# Nanobody changes at the interface with a STAS-like protein

The target is the STAS-like domain-containing protein of Desulfovirgula thermocuniculi.

Target sequence: MRLFLGRYGPCLAGRALGREVRERIRETLAGSDRVILDFGGVEVASHGFCDEAFGKLAQEMGFSAFKRAVRFSNCSEDVAAVVRYALRERSRAVEGV

Starting nanobody, numbered sequentially along the chain: QVQLVESGGGLVQPGGSLRLSCAASRSIFRIVVMGWYRQAPGKERESVASHTDSGSTYYADSVKGRFTISRDNAKNTVYLQMNSLKPEDTAVYYCTTFARGIGRLSWGQGTQVTVSS

A model of the two together, with the target as the first chain:
């Protein structure tokens, strides 16, 4: 199953949009083992969006389960860096407990 | 920091037009995206239109064909031409920028657009 994030425009920003995307990922994973997040057309993403959509979801699911279920595709270097940073920050919080 | 100065809001009848403008201060960071969000009473902010430094544009489905975004790079200014305005377009309109080195949206103070008989 593939979700096209470029539908939200070239700039993915704000925690409200992050929450909406998190819920769509949850809905997709209720009916499928995997989701591909397609960043085609996305030029920039904010940390707040990535934390809300992916960081919090990975923490809630467990990082192993998240990595098995969620794939990122068509990310620019900048977008991939922000995504990795958000996931890493949430991973460190789990490790510190 | 990017400072944003909006203008052009106001009261207009249904079917009317307004042109919003927003000047961005000079920044040491490259401004990648300039655009407009809006917030109606009791609703969350939503993206209306955006214009990238590569020339790409985006429009929300609710405004496609009625709104046009344009950008004047020499003036660091973005414009929103709003035609065929409807009561549901009533909102505070915020100019926004995304600069790569800042990594988040910068927001103007907003300008009220009211579409009412």

All structures and binding outcomes here are computed predictions, not experimental measurements.

## CDR2 and CDR3 along the target's loops

Introduced into the binder, R30S, T52S and F98Y give a predicted affinity that is severely compromised. In the template, the best design so far, CDR1 Arg30 has no steady contact, CDR2 Thr52 rests on target Pro10 and Glu43, and CDR3 Phe98 lies against target Cys11, Val44, Ala45 and Ser46. The candidate cannot be placed reliably. A hydroxyl added to the Phe98 ring might fit poorly, but no change is isolated.

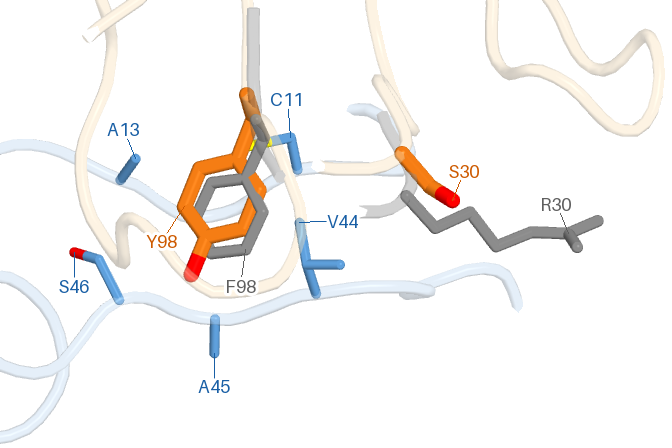
F98Y and R30S are shown with target Cys11, Val44, Ala45 and Ser46, with old side chains gray, new ones orange and target residues blue. Only one of the repeated predictions is pictured each time, with dashes for its possible hydrogen bonds; the text counts only contacts that most of the models share.

In silico, the affinity of the S50D, T52I and R100K candidate declines sharply relative to the template, and its pose is uncertain. CDR2 Ser50, which only grazes target Pro10, gains a charge, and binder position 52 loses its hydroxyl. Lysine keeps the charge with which CDR3 Arg100 forms a salt bridge to target Asp78, but has a shorter reach. Any of these could contribute.

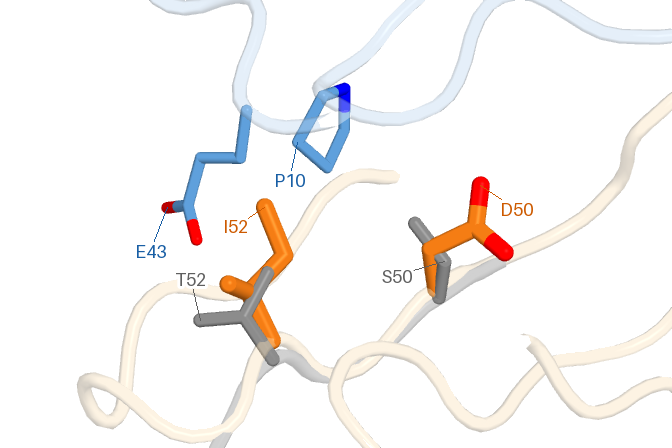
T52I and S50D are shown with target Pro10 and Glu43, with the candidate laid onto the template's pose.

After T52I, Y58F and R100F, the binder likely binds far more loosely. CDR2 Tyr58 normally covers target Tyr8, Gly9 and Pro10. All three changes remove polar groups, including the charge paired with target Asp78. This may suit the acidic parts of the site poorly, although no dependable pose is available to check.

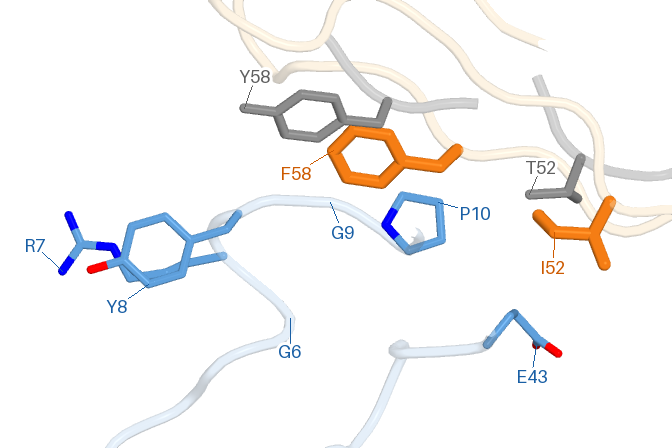
Y58F and T52I are shown with target Tyr8, Gly9, Pro10 and Glu43.

## CDR2 position 50

The S50T candidate's predicted binding underperforms the template, and the pose becomes unreliable. The binder's Ser50 has only marginal contact with target Pro10, so contacts do not explain the loss. Threonine's branch next to the backbone may be awkward here.

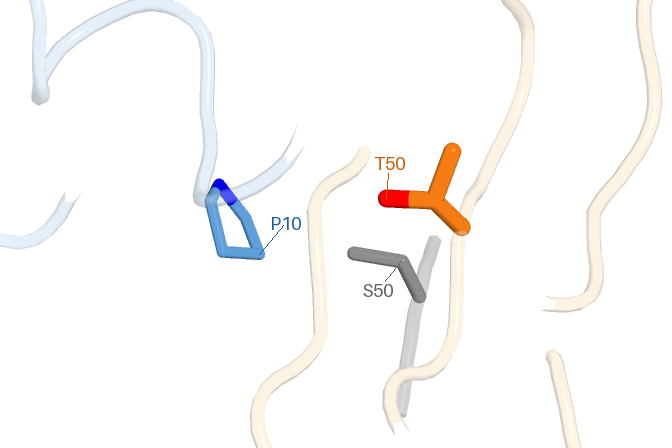
S50T is shown with target Pro10.

The S50N candidate's affinity is estimated to be close to that of the template. The binder's Asn50 brushes target Cys11 instead of Pro10, exchanging one faint contact for another. A somewhat larger, neutral polar side chain appears acceptable, and the template stays unchanged.

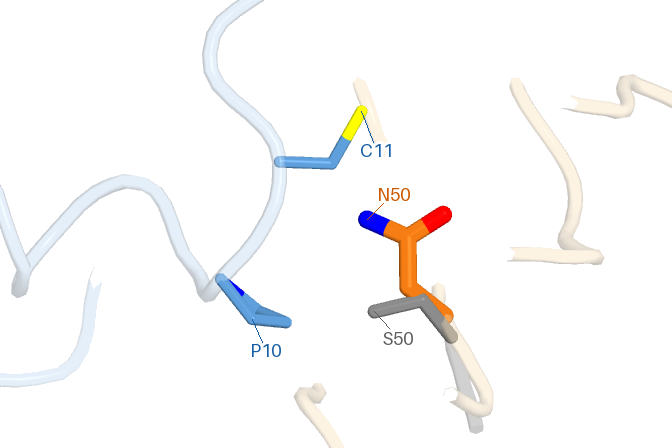
S50N is shown with target Pro10 and Cys11.

## CDR3 and its CDR2 neighbors

With T52S, F98L and R100E, predicted affinity worsens greatly, and no credible pose emerges. Besides trimming Thr52, the candidate removes the ring of Phe98 and puts a negative charge where the binder faces target Asp78. Both lost packing and repulsion are plausible causes.

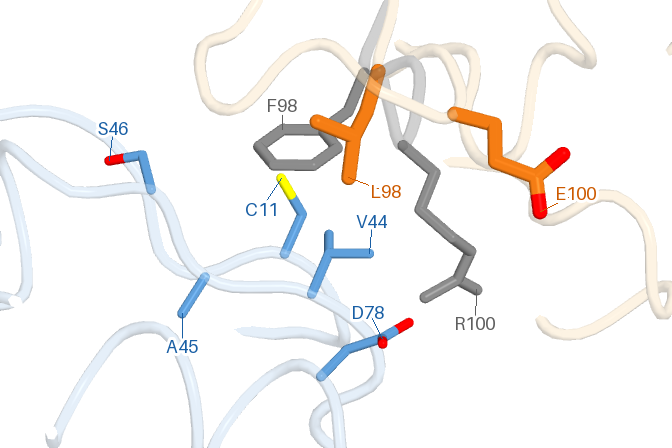
F98L and R100E are shown with target Cys11, Val44, Ala45, Ser46 and Asp78, with the candidate laid onto the template's pose.

Introduced alone, F98L gives a predicted affinity that is heavily compromised, again without a trustworthy pose. Leucine is still hydrophobic, but probably lacks the broad face with which the binder's Phe98 spans target Cys11 and Val44 to Ser46. This change could by itself account for the preceding candidate's loss.

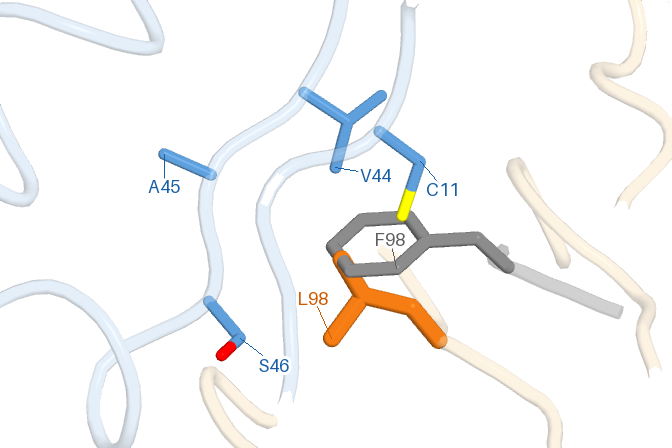
F98L is shown with target Cys11, Val44, Ala45 and Ser46.

In silico, affinity with S54G, G103P and L105F falls far below the template's, and the binder's placement is unresolved. Glycine removes the hydroxyl of CDR2 Ser54, which hydrogen-bonds to target Glu43. In CDR3, proline restricts the backbone where Gly103 skims target Ala45 to His47, and phenylalanine adds bulk where Leu105 meets target Ala13. Their effects cannot be separated.

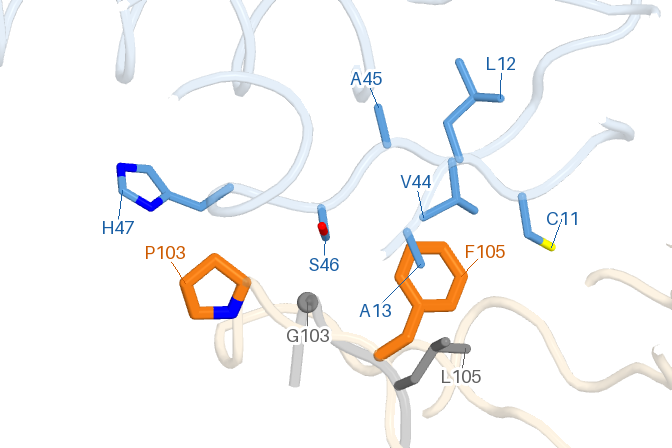
L105F and G103P are shown with target Ala13, Ala45, Ser46 and His47.

After S50N, A99Q and G103N, the binder likely binds much tighter. Its Asn103 goes beyond the faint contacts of glycine, packing against target Val82 and forming a backbone-to-backbone hydrogen bond with target His47. Binder Ser56 also gains a hydrogen bond to target Glu43. Asn50 still only brushes target Cys11, and CDR3 Gln99, like the alanine before it, has no steady contact.

Since S50N alone makes little difference, the contacts point toward G103N, perhaps through a better-seated CDR3 loop, but its effect is not isolated. All three changes are carried forward as the new template.

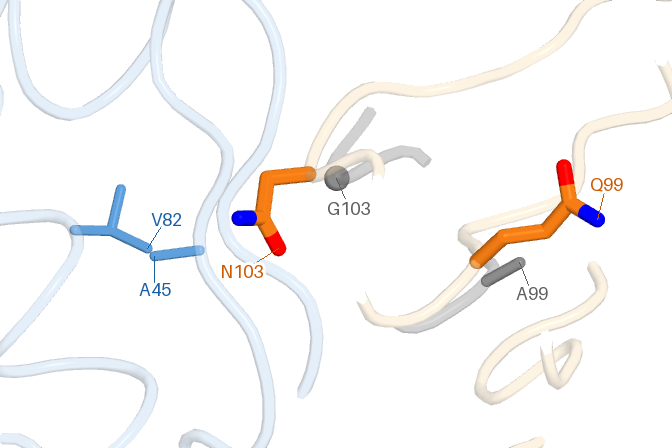
G103N and A99Q are shown with target Ala45 and Val82.

## CDR1 beside target Cys11 and Val44

The V33Y candidate's modelled binding underperforms the template. CDR1 Val33 sits against target Cys11, whereas Tyr33 lies along target Arg7, Tyr8, Gly9 and Pro10 in a different pose. The large ring probably does not fit the original arrangement, and its wider contact does not appear to compensate.

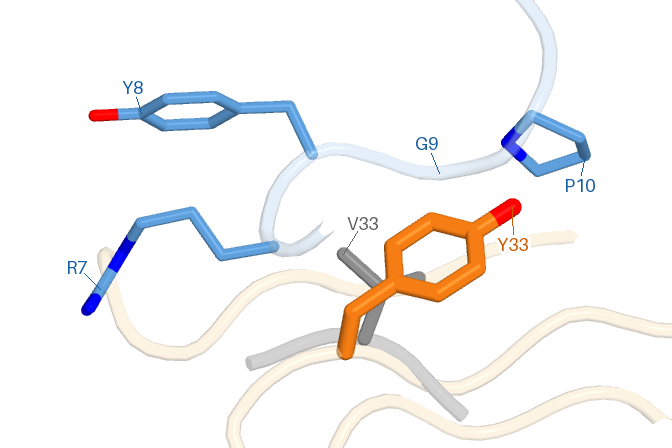
V33Y is shown with target Arg7 to Pro10, with the old binder laid onto the new pose.

With V32S, V33L and S54A, affinity is estimated to be much lower than the template's, and the pose is in doubt. Serine makes the binder's nonpolar contact with target Val44 polar, leucine adds bulk beside target Cys11, and alanine cannot keep Ser54's hydrogen bond to target Glu43. Each is a possible cost.

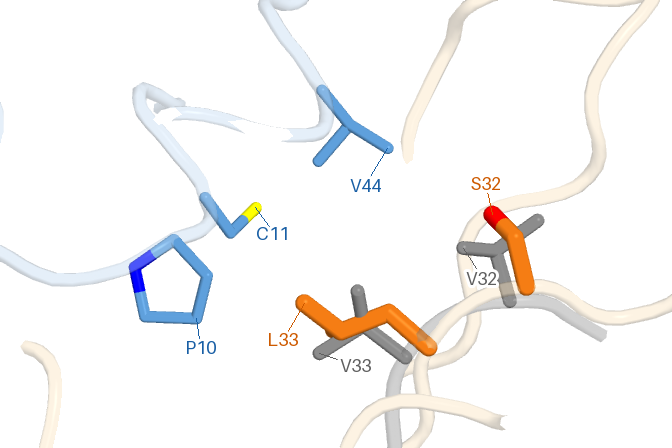
V33L and V32S are shown with target Pro10, Cys11 and Val44.

## Aromatic and polar contacts of CDR2 and CDR3

With Y58W, F98W and R100H, predicted affinity is maintained. The binder's Trp58 keeps the tyrosine's contacts, extends onto target Arg7 and hydrogen-bonds to that residue's backbone. Trp98 covers the same target residues as phenylalanine, and His100 replaces the salt bridge to target Asp78 with a hydrogen bond.

Binder Asn50 and Leu105 gain packing on target Pro10 and Cys11, respectively. However, the hydrogen bonds from binder Ser54 and Ser56 to target Glu43 disappear, as does Asn103's backbone bond to target His47. Gains and losses may cancel, and the template is retained.

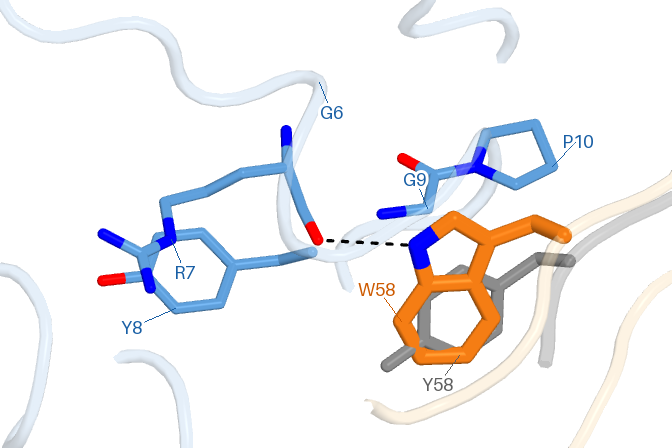
Y58W is shown with target Arg7, Tyr8, Gly9 and Pro10.

Introduced into the binder, T52S gives a predicted affinity that is improved. Thr52 packs against target Pro10 and Glu43, while Ser52 keeps the Pro10 contact and hydrogen-bonds to Glu43. Removing the methyl group may let the hydroxyl turn toward the carboxylate. Binder Ser56 now reaches target Pro10, although Tyr58 loses that contact and framework Glu44 leaves target Ala16.

T52S joins the template. The losses in earlier candidates containing it probably arise from their other changes, although the background differs.

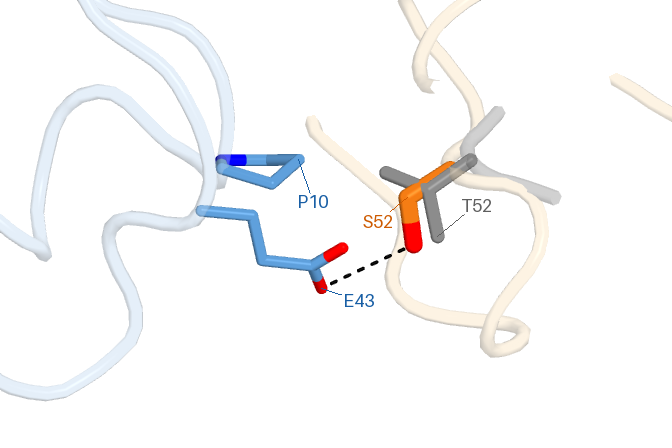
T52S is shown with target Pro10 and Glu43.

## CDR3 positions 103 and 98, with CDR1 and CDR2

In silico, the affinity of the V33M, N50S and N103P candidate drops steeply relative to the template, with no convincing pose. Methionine lengthens the binder's side chain beside target Cys11, and Ser50 restores the starting residue. Proline lacks a backbone NH and could disrupt the pairing of binder position 103 with target His47, but it is not tested alone.

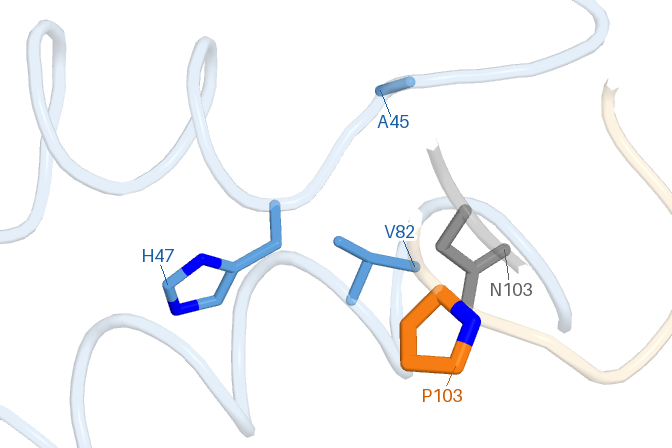
N103P is shown with target Ala45, His47 and Val82.

After V32I, N50Y and N103H, the binder likely binds much more loosely. Each side chain grows: binder position 32 against target Val44, position 50 near target Pro10 and Cys11, and position 103 against target Val82. Crowding is a reasonable inference, though the pose is too uncertain to locate it.

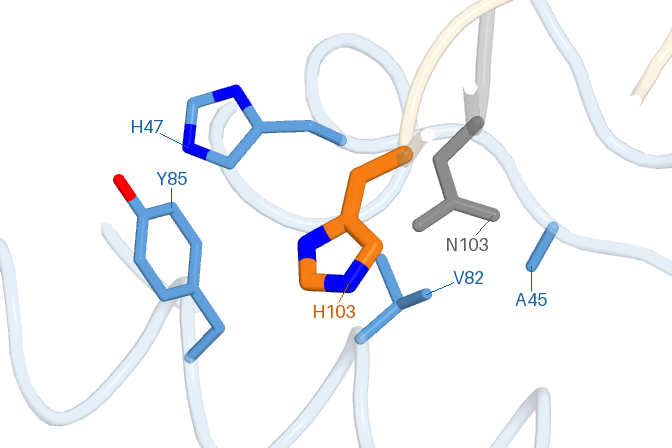
N103H is shown with target Ala45, His47, Val82 and Tyr85.

On the current template, the F98L candidate's predicted binding underperforms by a wide margin. This time a pose is available: the binder's Leu98 retains target Val44 and Ser46 but loses Cys11 and Ala45. New contacts from binder Val33 to target Val44 and binder Glu44 to target Ala16 do not appear to compensate. This supports the need for a broad ring bridging the two target loops.

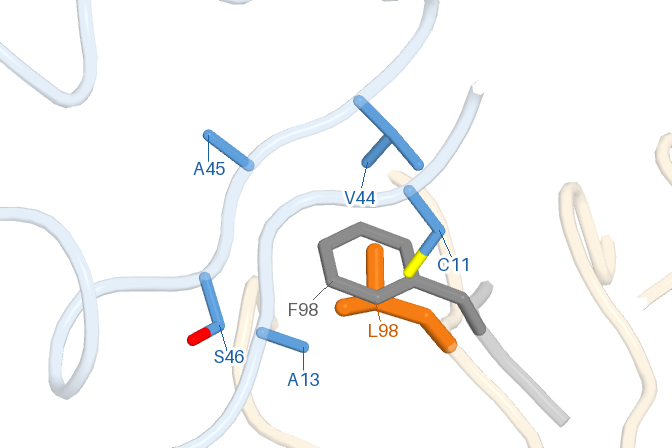
F98L is shown with target Cys11, Val44, Ala45 and Ser46.

## The interface as a whole

The best design carries S50N, T52S, A99Q and G103N. It is predicted to bind far better than the starting nanobody, and confidence in its modelled interface is moderate.

Final sequence: QVQLVESGGGLVQPGGSLRLSCAASRSIFRIVVMGWYRQAPGKERESVANHSDSGSTYYADSVKGRFTISRDNAKNTVYLQMNSLKPEDTAVYYCTTFQRGINRLSWGQGTQVTVSS

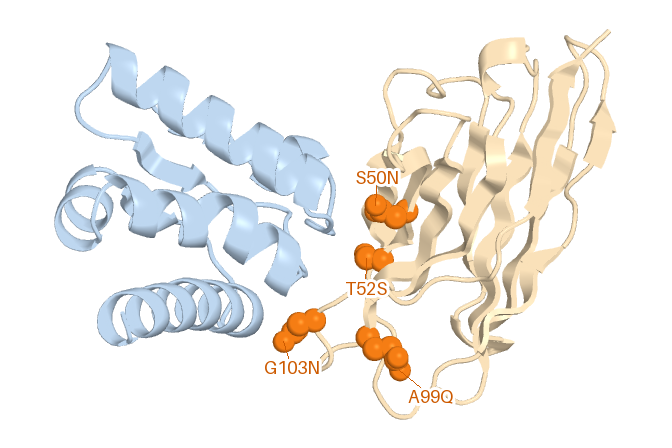
The final complex is shown with the target pale blue, the binder pale orange and side chains that differ from the start as orange spheres.

The predictions favor an aromatic ring at binder position 98 across target Cys11 and Val44 to Ser46, and another at 58 along target Tyr8 and Gly9. Tryptophan is tolerated at both in one combined candidate. Around target Glu43 they favor small hydroxyl side chains at 52, 54 and 56, with direct evidence for Ser52. They also favor Asn103 beside target His47 and Val82, in combination with Asn50 and Gln99.

The best design keeps compact hydrophobic contacts through Val32, Val33 and Leu105, and salt bridges from its Arg100 and Glu44 to target Asp78 and Arg19, respectively. Single changes argue against leucine at binder position 98, tyrosine at 33 and threonine at 50. Proline at 103, a negative charge at 100 and loss of the hydroxyl at 54 also look unfavorable, but that evidence comes only from combined changes.